Designing a nanobody against a pyridoxamine 5'-phosphate oxidase N-terminal domain-containing protein

Target sequence: MPELAEAEARRRFTAARVARLATVDEAGRPHQVPVVCVTVSAEGTGAADRIVTAVDHKPKTTARLKRLRNIAAHPAVCLLADAYDEDWDHLWWVRADGEASVLTPGAADPAVRQAHARAVGLLCAKYPQYRDDPPAGPVIAVTVRRWSGWQARAEPSGRRTPCTPVVPETHEE

Starting nanobody: EVQLVESGGGLVQTGDSLRLSCAASGSDIRFFEMAWFRQAPGKQRELVARVSVNGITYYADFAKVRFTISRDTAKQTVYLQMSSLRPEDTAVYYCAVDDLIEPYWGQGTQVTVSS

Predicted starting complex, target first:
């Protein structure tokens, strides 16, 4: 099973348009939703990479509150991005494991407001949909602790297929 | 604007302990990941330790056993407790706060460990 190097996993995650955010509720139950997100690279400074994603600012209170409550109780999260192809030699997935925090737009601390505004700017740059209606609600900021990934076939010619099952078939949300 | 002032550096002998302090102002450190980095002459700046917004600590391999990062949010101060110091720990030590744009750095405090 060819593992992806951390740098390659990061590159593929950064390019992905959709990821799945996993959180855990107070009782330890898993919760997962699709998200759009931006990776903020550390630029070789030794600082951790970050992933930012907006929480829907429109009033759908129950679902919005659950993610935030989960993070407050258990800040450990992960995000998964993958590719399905009918040629299974082209399958891959990448995962970021990290620690989440929440940036609120109306925070009293001006540096928190600046970090929130920066995250919104990055999301608007990556997603045209946000440019007309920028996210106005909280931003989840994930500090990445580990990048992981897998691909079915290593370049240039990974002929041998692992006996273990490949990535499970995904269902789009 | 966030301002960081490091202190507590100095000249010490191999095996000594030293506690560095980083006083923060202009922002509440509770909301940001705080870190210590160091830079030896002719080398690139490298991570020593981090403390997350949730209080979880992370260490570079060379620091895991000998160094402890902590913070006091009431005093708005971050600490680096260093023990069993070695000559290779000689460096300028920088406090940092990471706000998604780029780290803000203090001016640094010199630590020199003699043989």
């Amino acid at each position: 099973m060819p593992e992806l190097a951390e740098a390659e996993a990061r590159r593929r995650f950064t390019a992905a348009r959709v990821a799945r955010l996993a959180t855990v509720d107070e009782a330890g139950r898993p919760h997962q939703v699709p998200v759009v997100c931006v990776t903020v690279s550390a630029e070789g400074t030794g600082a951790a990479d970050r992933i930012v994603t907006a929480v829907d600012h429109k009033p759908k209170t129950t679902a919005r509150l659950k993610r935030l409550r989960n993070i407050a109780a258990h800040p450990a999260v992960c995000l998964l991005a993958d590719a399905y192809d009918e040629d299974w030699d082209h399958l891959w997935w990448v995962r970021a494991d990290g620690e989440a925090s929440v940036l609120t737009p109306g925070a009293a601390d001006p540096a928190v407001r600046q970090a929130h505004a920066r995250a919104v700017g990055l999301l608007c740059a990556k997603y045209p949909q946000y440019r007309d209606d920028p996210p106005a609600g909280p931003v989840i900021a994930v500090t990445v602790r580990r990048w992981s990934g897998w691909q079915a076939r290593a370049e240039p010619s990974g002929r041998r297929t692992p006996c273990t099952p490949v990535v499970p078939e995904t269902h789009e949300e | 604007e966030v301002q960081l002032v490091e202190s507590g550096g100095g000249l010490v002998q191999t095996g000594d302990s030293l506690r560095l302090s980083c006083a923060a102002s202009g922002s509440d450190i509770r909301f940001f990941e705080m870190a210590w980095f160091r830079q030896a002459p002719g080398k690139q700046r490298e991570l020593v330790a981090r403390v997350s917004v949730n209080g979880i600590t992370y260490y570079a391999d060379f620091a895991k056993v000998r160094f402890t990062i902590s913070r006091d949010t009431a005093k708005q101060t971050v600490y680096l407790q260093m023990s069993s110091l070695r000559p290779e720990d000689t460096a300028v030590y920088y406090c940092a706060v990471d706000d998604l744009i780029e780290p803000y750095w203090g001016q640094g405090t010199q630590v020199t460990v003699s043989s």

The site on this oxidase-domain protein spanned several strands, including E99, S101 and R145, a loop around G46, and a helix running through A111, V112 and R118. The binder's CDR1 lay against D109 and the start of that helix, CDR2 faced E99 and R145, and CDR3 reached the target's R50 and R118. Numbering is sequential along each chain, with no antibody scheme.

All structures and binding changes here were predicted by computation, and none was confirmed by measurement. Each variant was made from the best design so far, called the parent, and compared with it.

The first variant changed S to A at position 27 and Y to L at position 58. The serine had hydrogen-bonded to the target's D109, and the tyrosine had lain against R145 and hydrogen-bonded to it. Predicted affinity was lower, and the variant could not be placed reliably. Both changes removed a hydroxyl, so either could have been responsible.

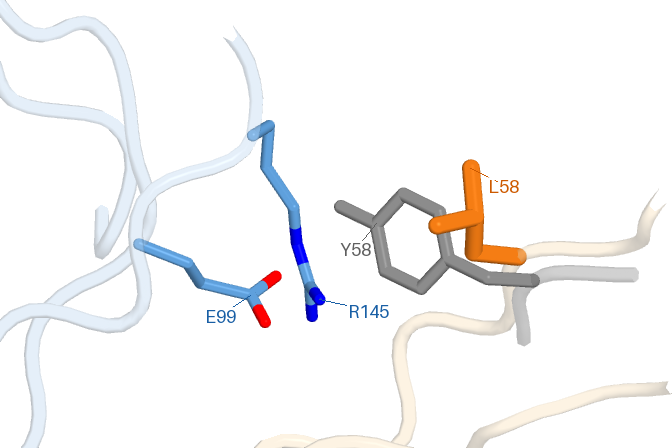
Y to L at position 58 near the target's E99 and R145, with the old side chain in gray, the new one in orange and target residues in blue. Only one of the repeated predictions is pictured each time, with dashes for its possible hydrogen bonds; the text counts only contacts that most of the models share.

Next came V to H at position 53 and I to N at position 101. The valine had touched the target's S101, and the isoleucine Q114 and R118. This variant was expected to be a far weaker binder, with no dependable pose. Swapping two nonpolar side chains for polar ones may have cost packing at either spot.

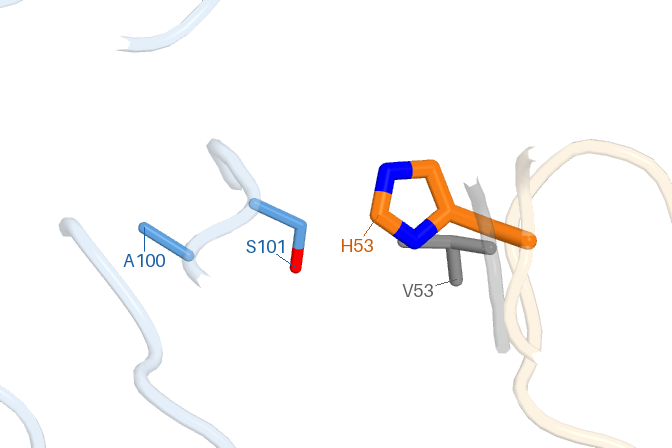
V to H at position 53, overlaid on the parent's pose, near the target's A100 and S101.

The same isoleucine, resting on the target's Q114 and R118, was then changed alone: I to V at position 101. The variant was predicted to bind better and became the parent. Valine kept only R118, but the binder's R50 now met the target's A48, and the backbone of binder D98 hydrogen-bonded to the target's R50. The shorter side chain may have let the loops settle differently.

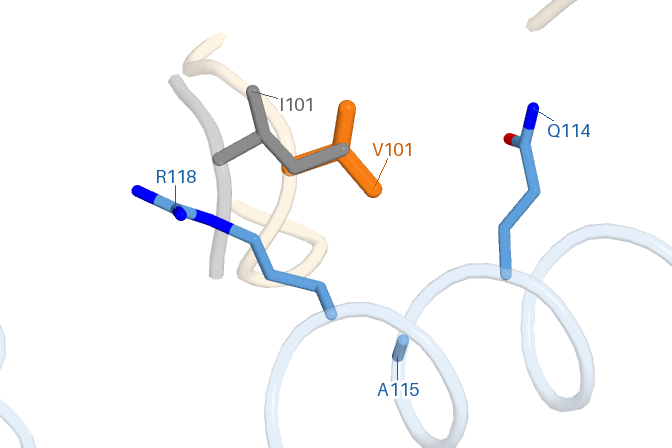
I to V at position 101 beside the target's Q114, A115 and R118.

Another variant paired D to K at position 28 with S to H at position 52. The aspartate's backbone had hydrogen-bonded to the target's D109, and the serine to E99. Predicted affinity was much lower, and the binding mode was uncertain. Histidine may have been too bulky beside E99, though the charge reversal at 28 could also have mattered.

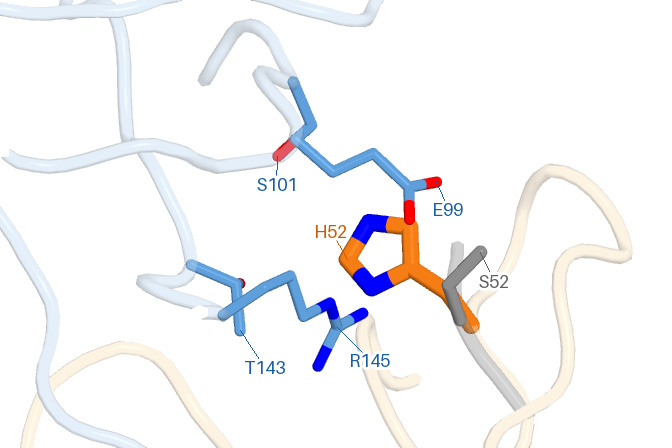
S to H at position 52, overlaid on the parent's pose, with the target's E99, S101, T143 and R145.

E to W at position 33 was tried with R to V at position 50. The glutamate had formed a salt bridge with the target's R145. The binder's arginine had hydrogen-bonded to the G46 backbone and touched A48, while sitting near the like charge of R145. The pair was predicted to bind far worse, and no convincing complex emerged. Losing either the salt bridge or the hold on the loop might explain it.

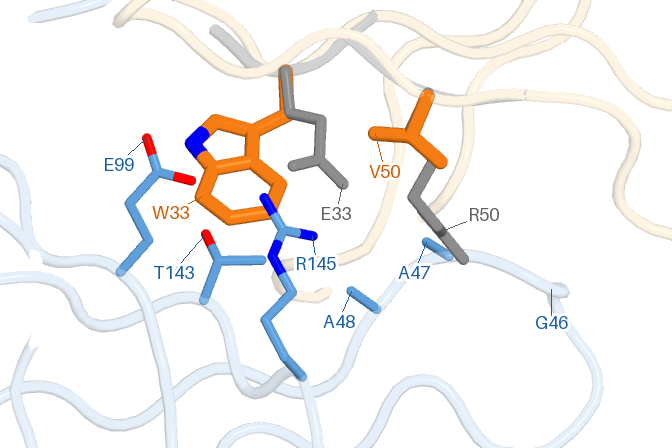
R to V at position 50 and E to W at position 33, overlaid on the parent's pose, near the target's G46, A47, A48, E99, T143 and R145.

R to N at position 50 replaced only that arginine, with its reach to the target's G46 and A48. The result was expected to be a much weaker binder and had no trustworthy pose. Removing a positive charge near R145 might look helpful, but the long side chain apparently contributed more than the repulsion cost.

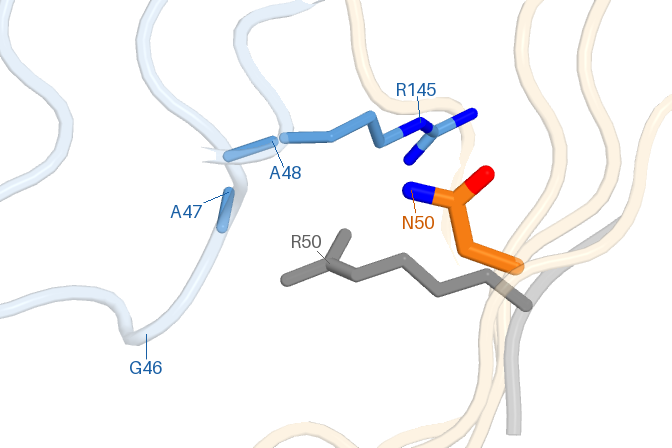
R to N at position 50 with the target's G46, A47, A48 and R145.

In CDR3, D to Q at position 98 came with P to I at position 103. The aspartate had touched the target's A47 and held the target's R50 through a salt bridge and a backbone hydrogen bond. The proline had rested on T45 and A47. Predicted affinity was higher, and both changes were carried forward. Glutamine lay against A47, A48 and R50 and hydrogen-bonded to the A48 backbone, while isoleucine stayed on A47. A better fit to this loop may have offset the lost salt bridge, but neither change can take the credit alone.

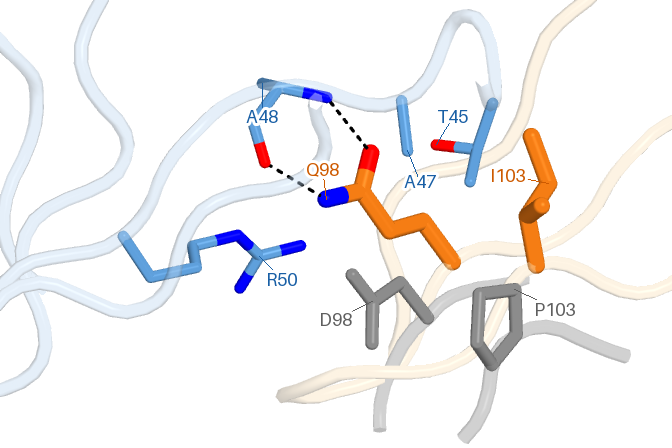
D to Q at position 98 and P to I at position 103 against the target's T45, A47, A48 and R50.

L to F at position 100 replaced a leucine nestled among the target's R50, V52, R118 and A119. This variant was predicted to bind worse. The ring kept R50 but otherwise turned to the target's L103 and A141, and binder I56 lost touch with E99. In this parent, the new strand contacts apparently did not repay those given up.

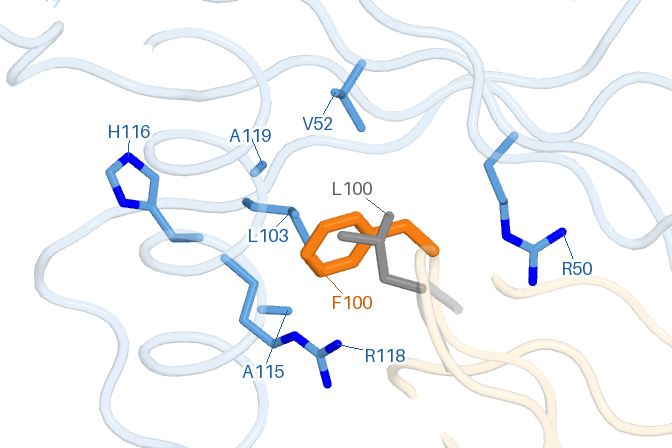
L to F at position 100 among the target's R50, V52, L103, A115, H116, R118 and A119.

The same L to F at position 100 was combined with N to H at position 54. The asparagine had touched the target's P75 and E99 and hydrogen-bonded to both E99 and the A100 backbone. Predicted affinity was lower. Histidine kept all of this except the hydrogen bond to E99, and phenylalanine met the target's R50, S101, L103 and A141. Since phenylalanine alone had also fared worse, the histidine's effect was unclear.

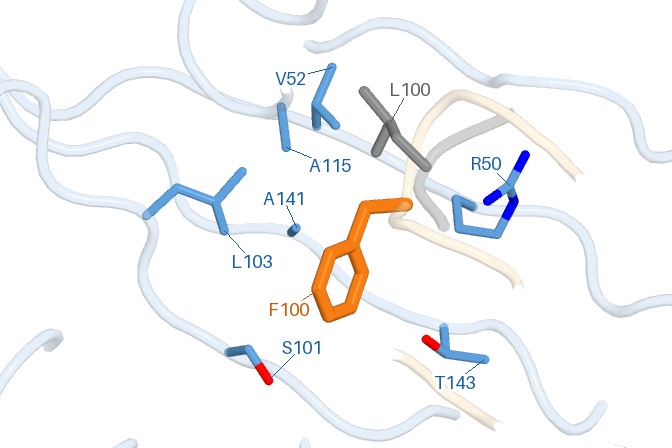
L to F at position 100 with the target's R50, V52, S101, L103, A115, A141 and T143.

F to Y at position 31 was tested with V to I at position 101. The phenylalanine had lain on the target's D109 and V112, and the valine on V40 and R118. Predicted affinity was about the same, so the parent stayed. Tyrosine kept its partners and isoleucine touched only R118. Valine's earlier advantage may therefore have depended on its surroundings.

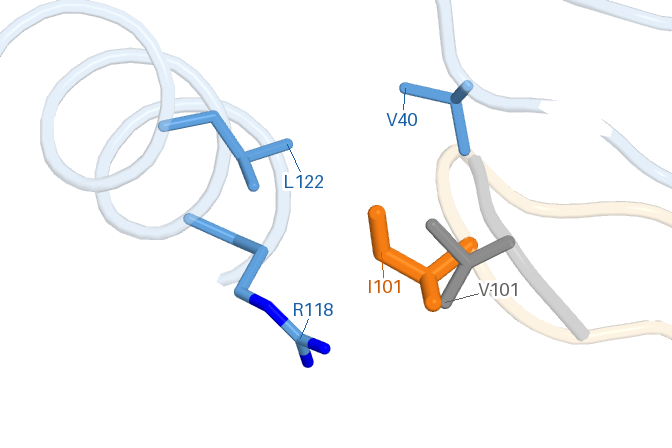
V to I at position 101 near the target's V40, R118 and L122.

S to L at position 27 replaced a serine that by now only grazed the target's A111. The variant was expected to be a stronger binder and took over as parent. Leucine merely brushed D109 and A111, so its own contacts did not explain the gain. The effect may have been indirect, as binder F32 regained the target's V112 and binder V53 met S101.

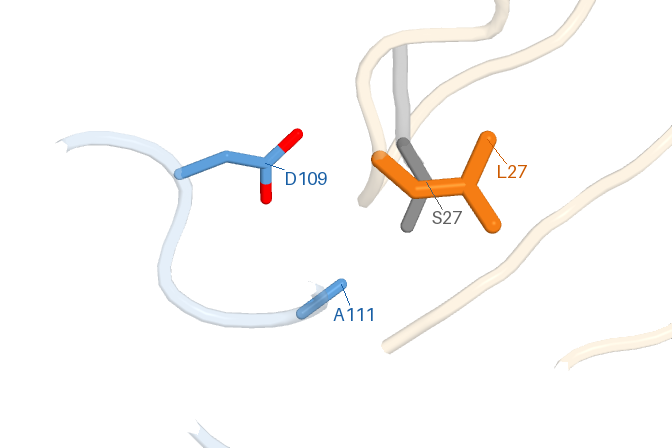
S to L at position 27 beside the target's D109 and A111.

I to K at position 56 put a positive charge where isoleucine had leaned on the target's E99. It was predicted to bind far worse. Lysine found no lasting partner, and binder Y58 lost its hydrogen bond to R145. Rather than pairing with E99, the flexible, charged side chain probably unsettled the arrangement around E99 and R145.

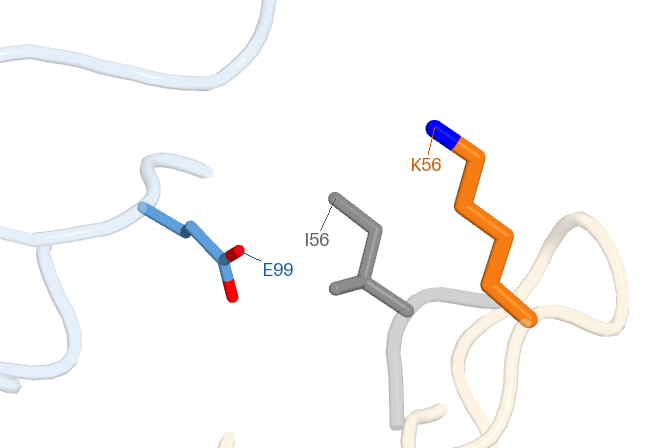
I to K at position 56 next to the target's E99.

F to Y at position 31 returned alongside Y to F at position 104. The old residue at 31 had covered the target's D109 and V112, while the one at 104 had just skimmed R118. Predicted affinity hardly moved, and neither change was kept. Y31 made the same contacts and F104 made no consistent ones, suggesting that neither hydroxyl mattered much here.

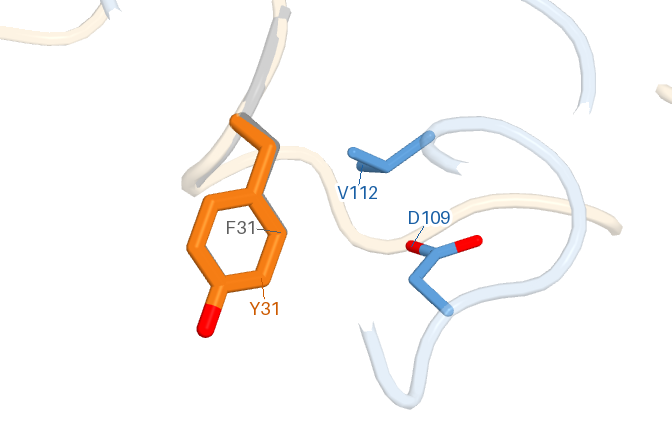
F to Y at position 31 against the target's D109 and V112.

On its own, F to Y at position 31 altered just the ring lying on the target's D109 and V112. The variant was expected to bind about as well as the parent and was not adopted. Those contacts persisted, although binder D99 lost its salt bridge to R118. The ring seemed to do the work with or without a hydroxyl.

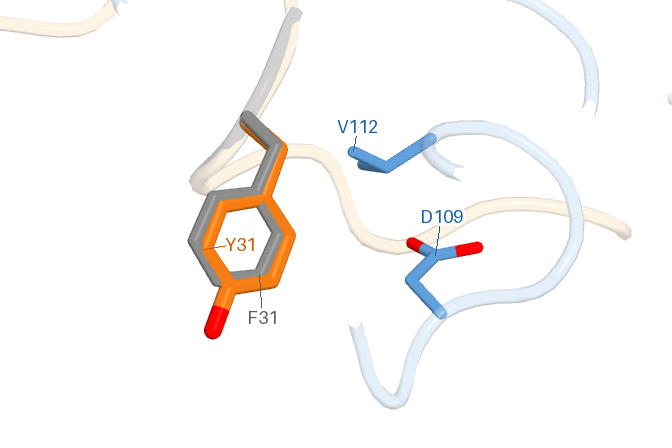
The single change F to Y at position 31, with the target's D109 and V112.

Y to P at position 58 was paired with I to F at position 103. The tyrosine had hydrogen-bonded to the target's E99 and R145 and lain along R145, and the isoleucine had touched A47. Predicted affinity was far lower. Proline scarcely reached R145, whereas phenylalanine kept A47. That makes position 58 the likelier cause, especially as proline can distort a strand, though it was not tested alone.

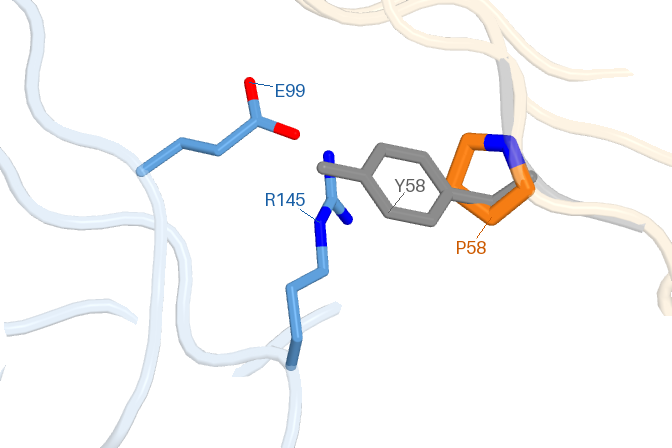
Y to P at position 58 near the target's E99 and R145.

S to V at position 52 removed the hydroxyl that hydrogen-bonded to the target's E99. The variant was expected to be a far weaker binder, and its placement was unreliable. Like histidine earlier, valine is larger than serine, and it offers the carboxylate no hydrogen bond. This spot probably needed a small donor.

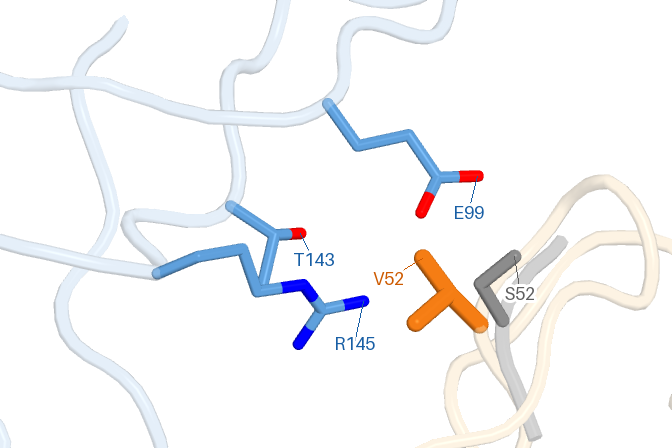
S to V at position 52, overlaid on the parent's pose, with the target's E99, T143 and R145.

Q to D at position 98 was combined with L to F at position 100. The glutamine had touched the target's A47 and R50, with hydrogen bonds to the A48 backbone and, through its own backbone, to R50. The leucine had sat among the target's R50, V52, R118 and A119. This variant was predicted to bind better and became the parent.

Aspartate restored the salt bridge to the target's R50, and phenylalanine lay against that arginine, S101, L103 and A141. Binder D99 and V101 gained A115 and A119 on the helix, while N54 lost its bond to the A100 backbone. F100 had fared worse beside Q98, so the salt bridge may have held the arginine in a position that suited the ring. However, Q to D was never tested alone, and this parent also carried L27.

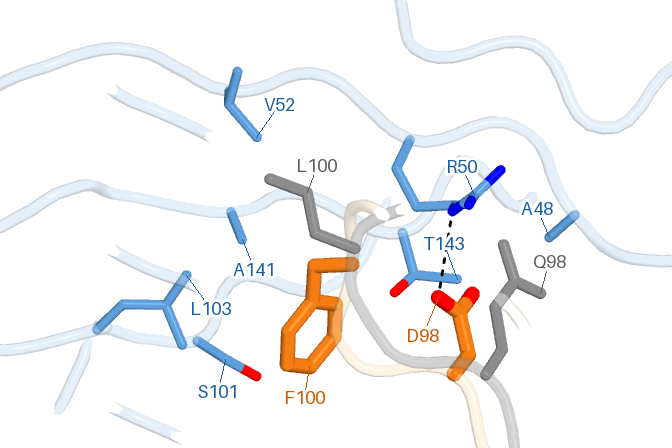
L to F at position 100 and Q to D at position 98, with the target's A48, R50, V52, S101, L103, A141 and T143.

That variant was the best overall, with a confidently modelled interface and a predicted affinity far higher than the start's. It retained S to L at position 27, L to F at 100, I to V at 101 and P to I at 103, with position 98 back to aspartate.

Final nanobody: EVQLVESGGGLVQTGDSLRLSCAASGLDIRFFEMAWFRQAPGKQRELVARVSVNGITYYADFAKVRFTISRDTAKQTVYLQMSSLRPEDTAVYYCAVDDFVEIYWGQGTQVTVSS

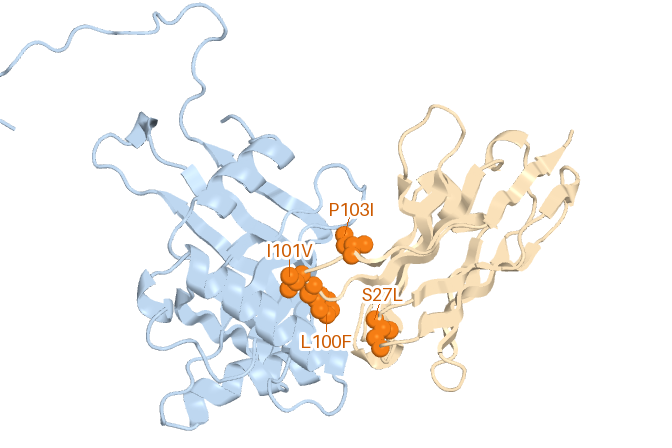
The final complex, with the target in pale blue, the binder in pale orange and the side chains that differ from the start as orange spheres.

The predictions favored a precise polar fit around the target's E99 and R145. The binder supplied a small hydroxyl at 52, asparagine at 54, tyrosine bridging both residues at 58, and glutamate at 33 opposite R145. Valine at 52, lysine at 56 and asparagine in place of arginine at 50 were each enough to lower predicted affinity sharply. Variants that replaced E33 or Y58 also fared worse, though always with a second change.

Around the target's R50 and R118, the predictions favored acidic side chains next to nonpolar ones: aspartates at binder positions 98 and 99, phenylalanine at 100, and aliphatic residues at 101 and 103. Phenylalanine at 100 was favored only together with D98, and is best avoided beside Q98. Near the target's D109, A111 and V112, the modelled interface used aromatic rings at 31 and 32, with phenylalanine or tyrosine serving equally at 31, and leucine was preferred to serine at 27.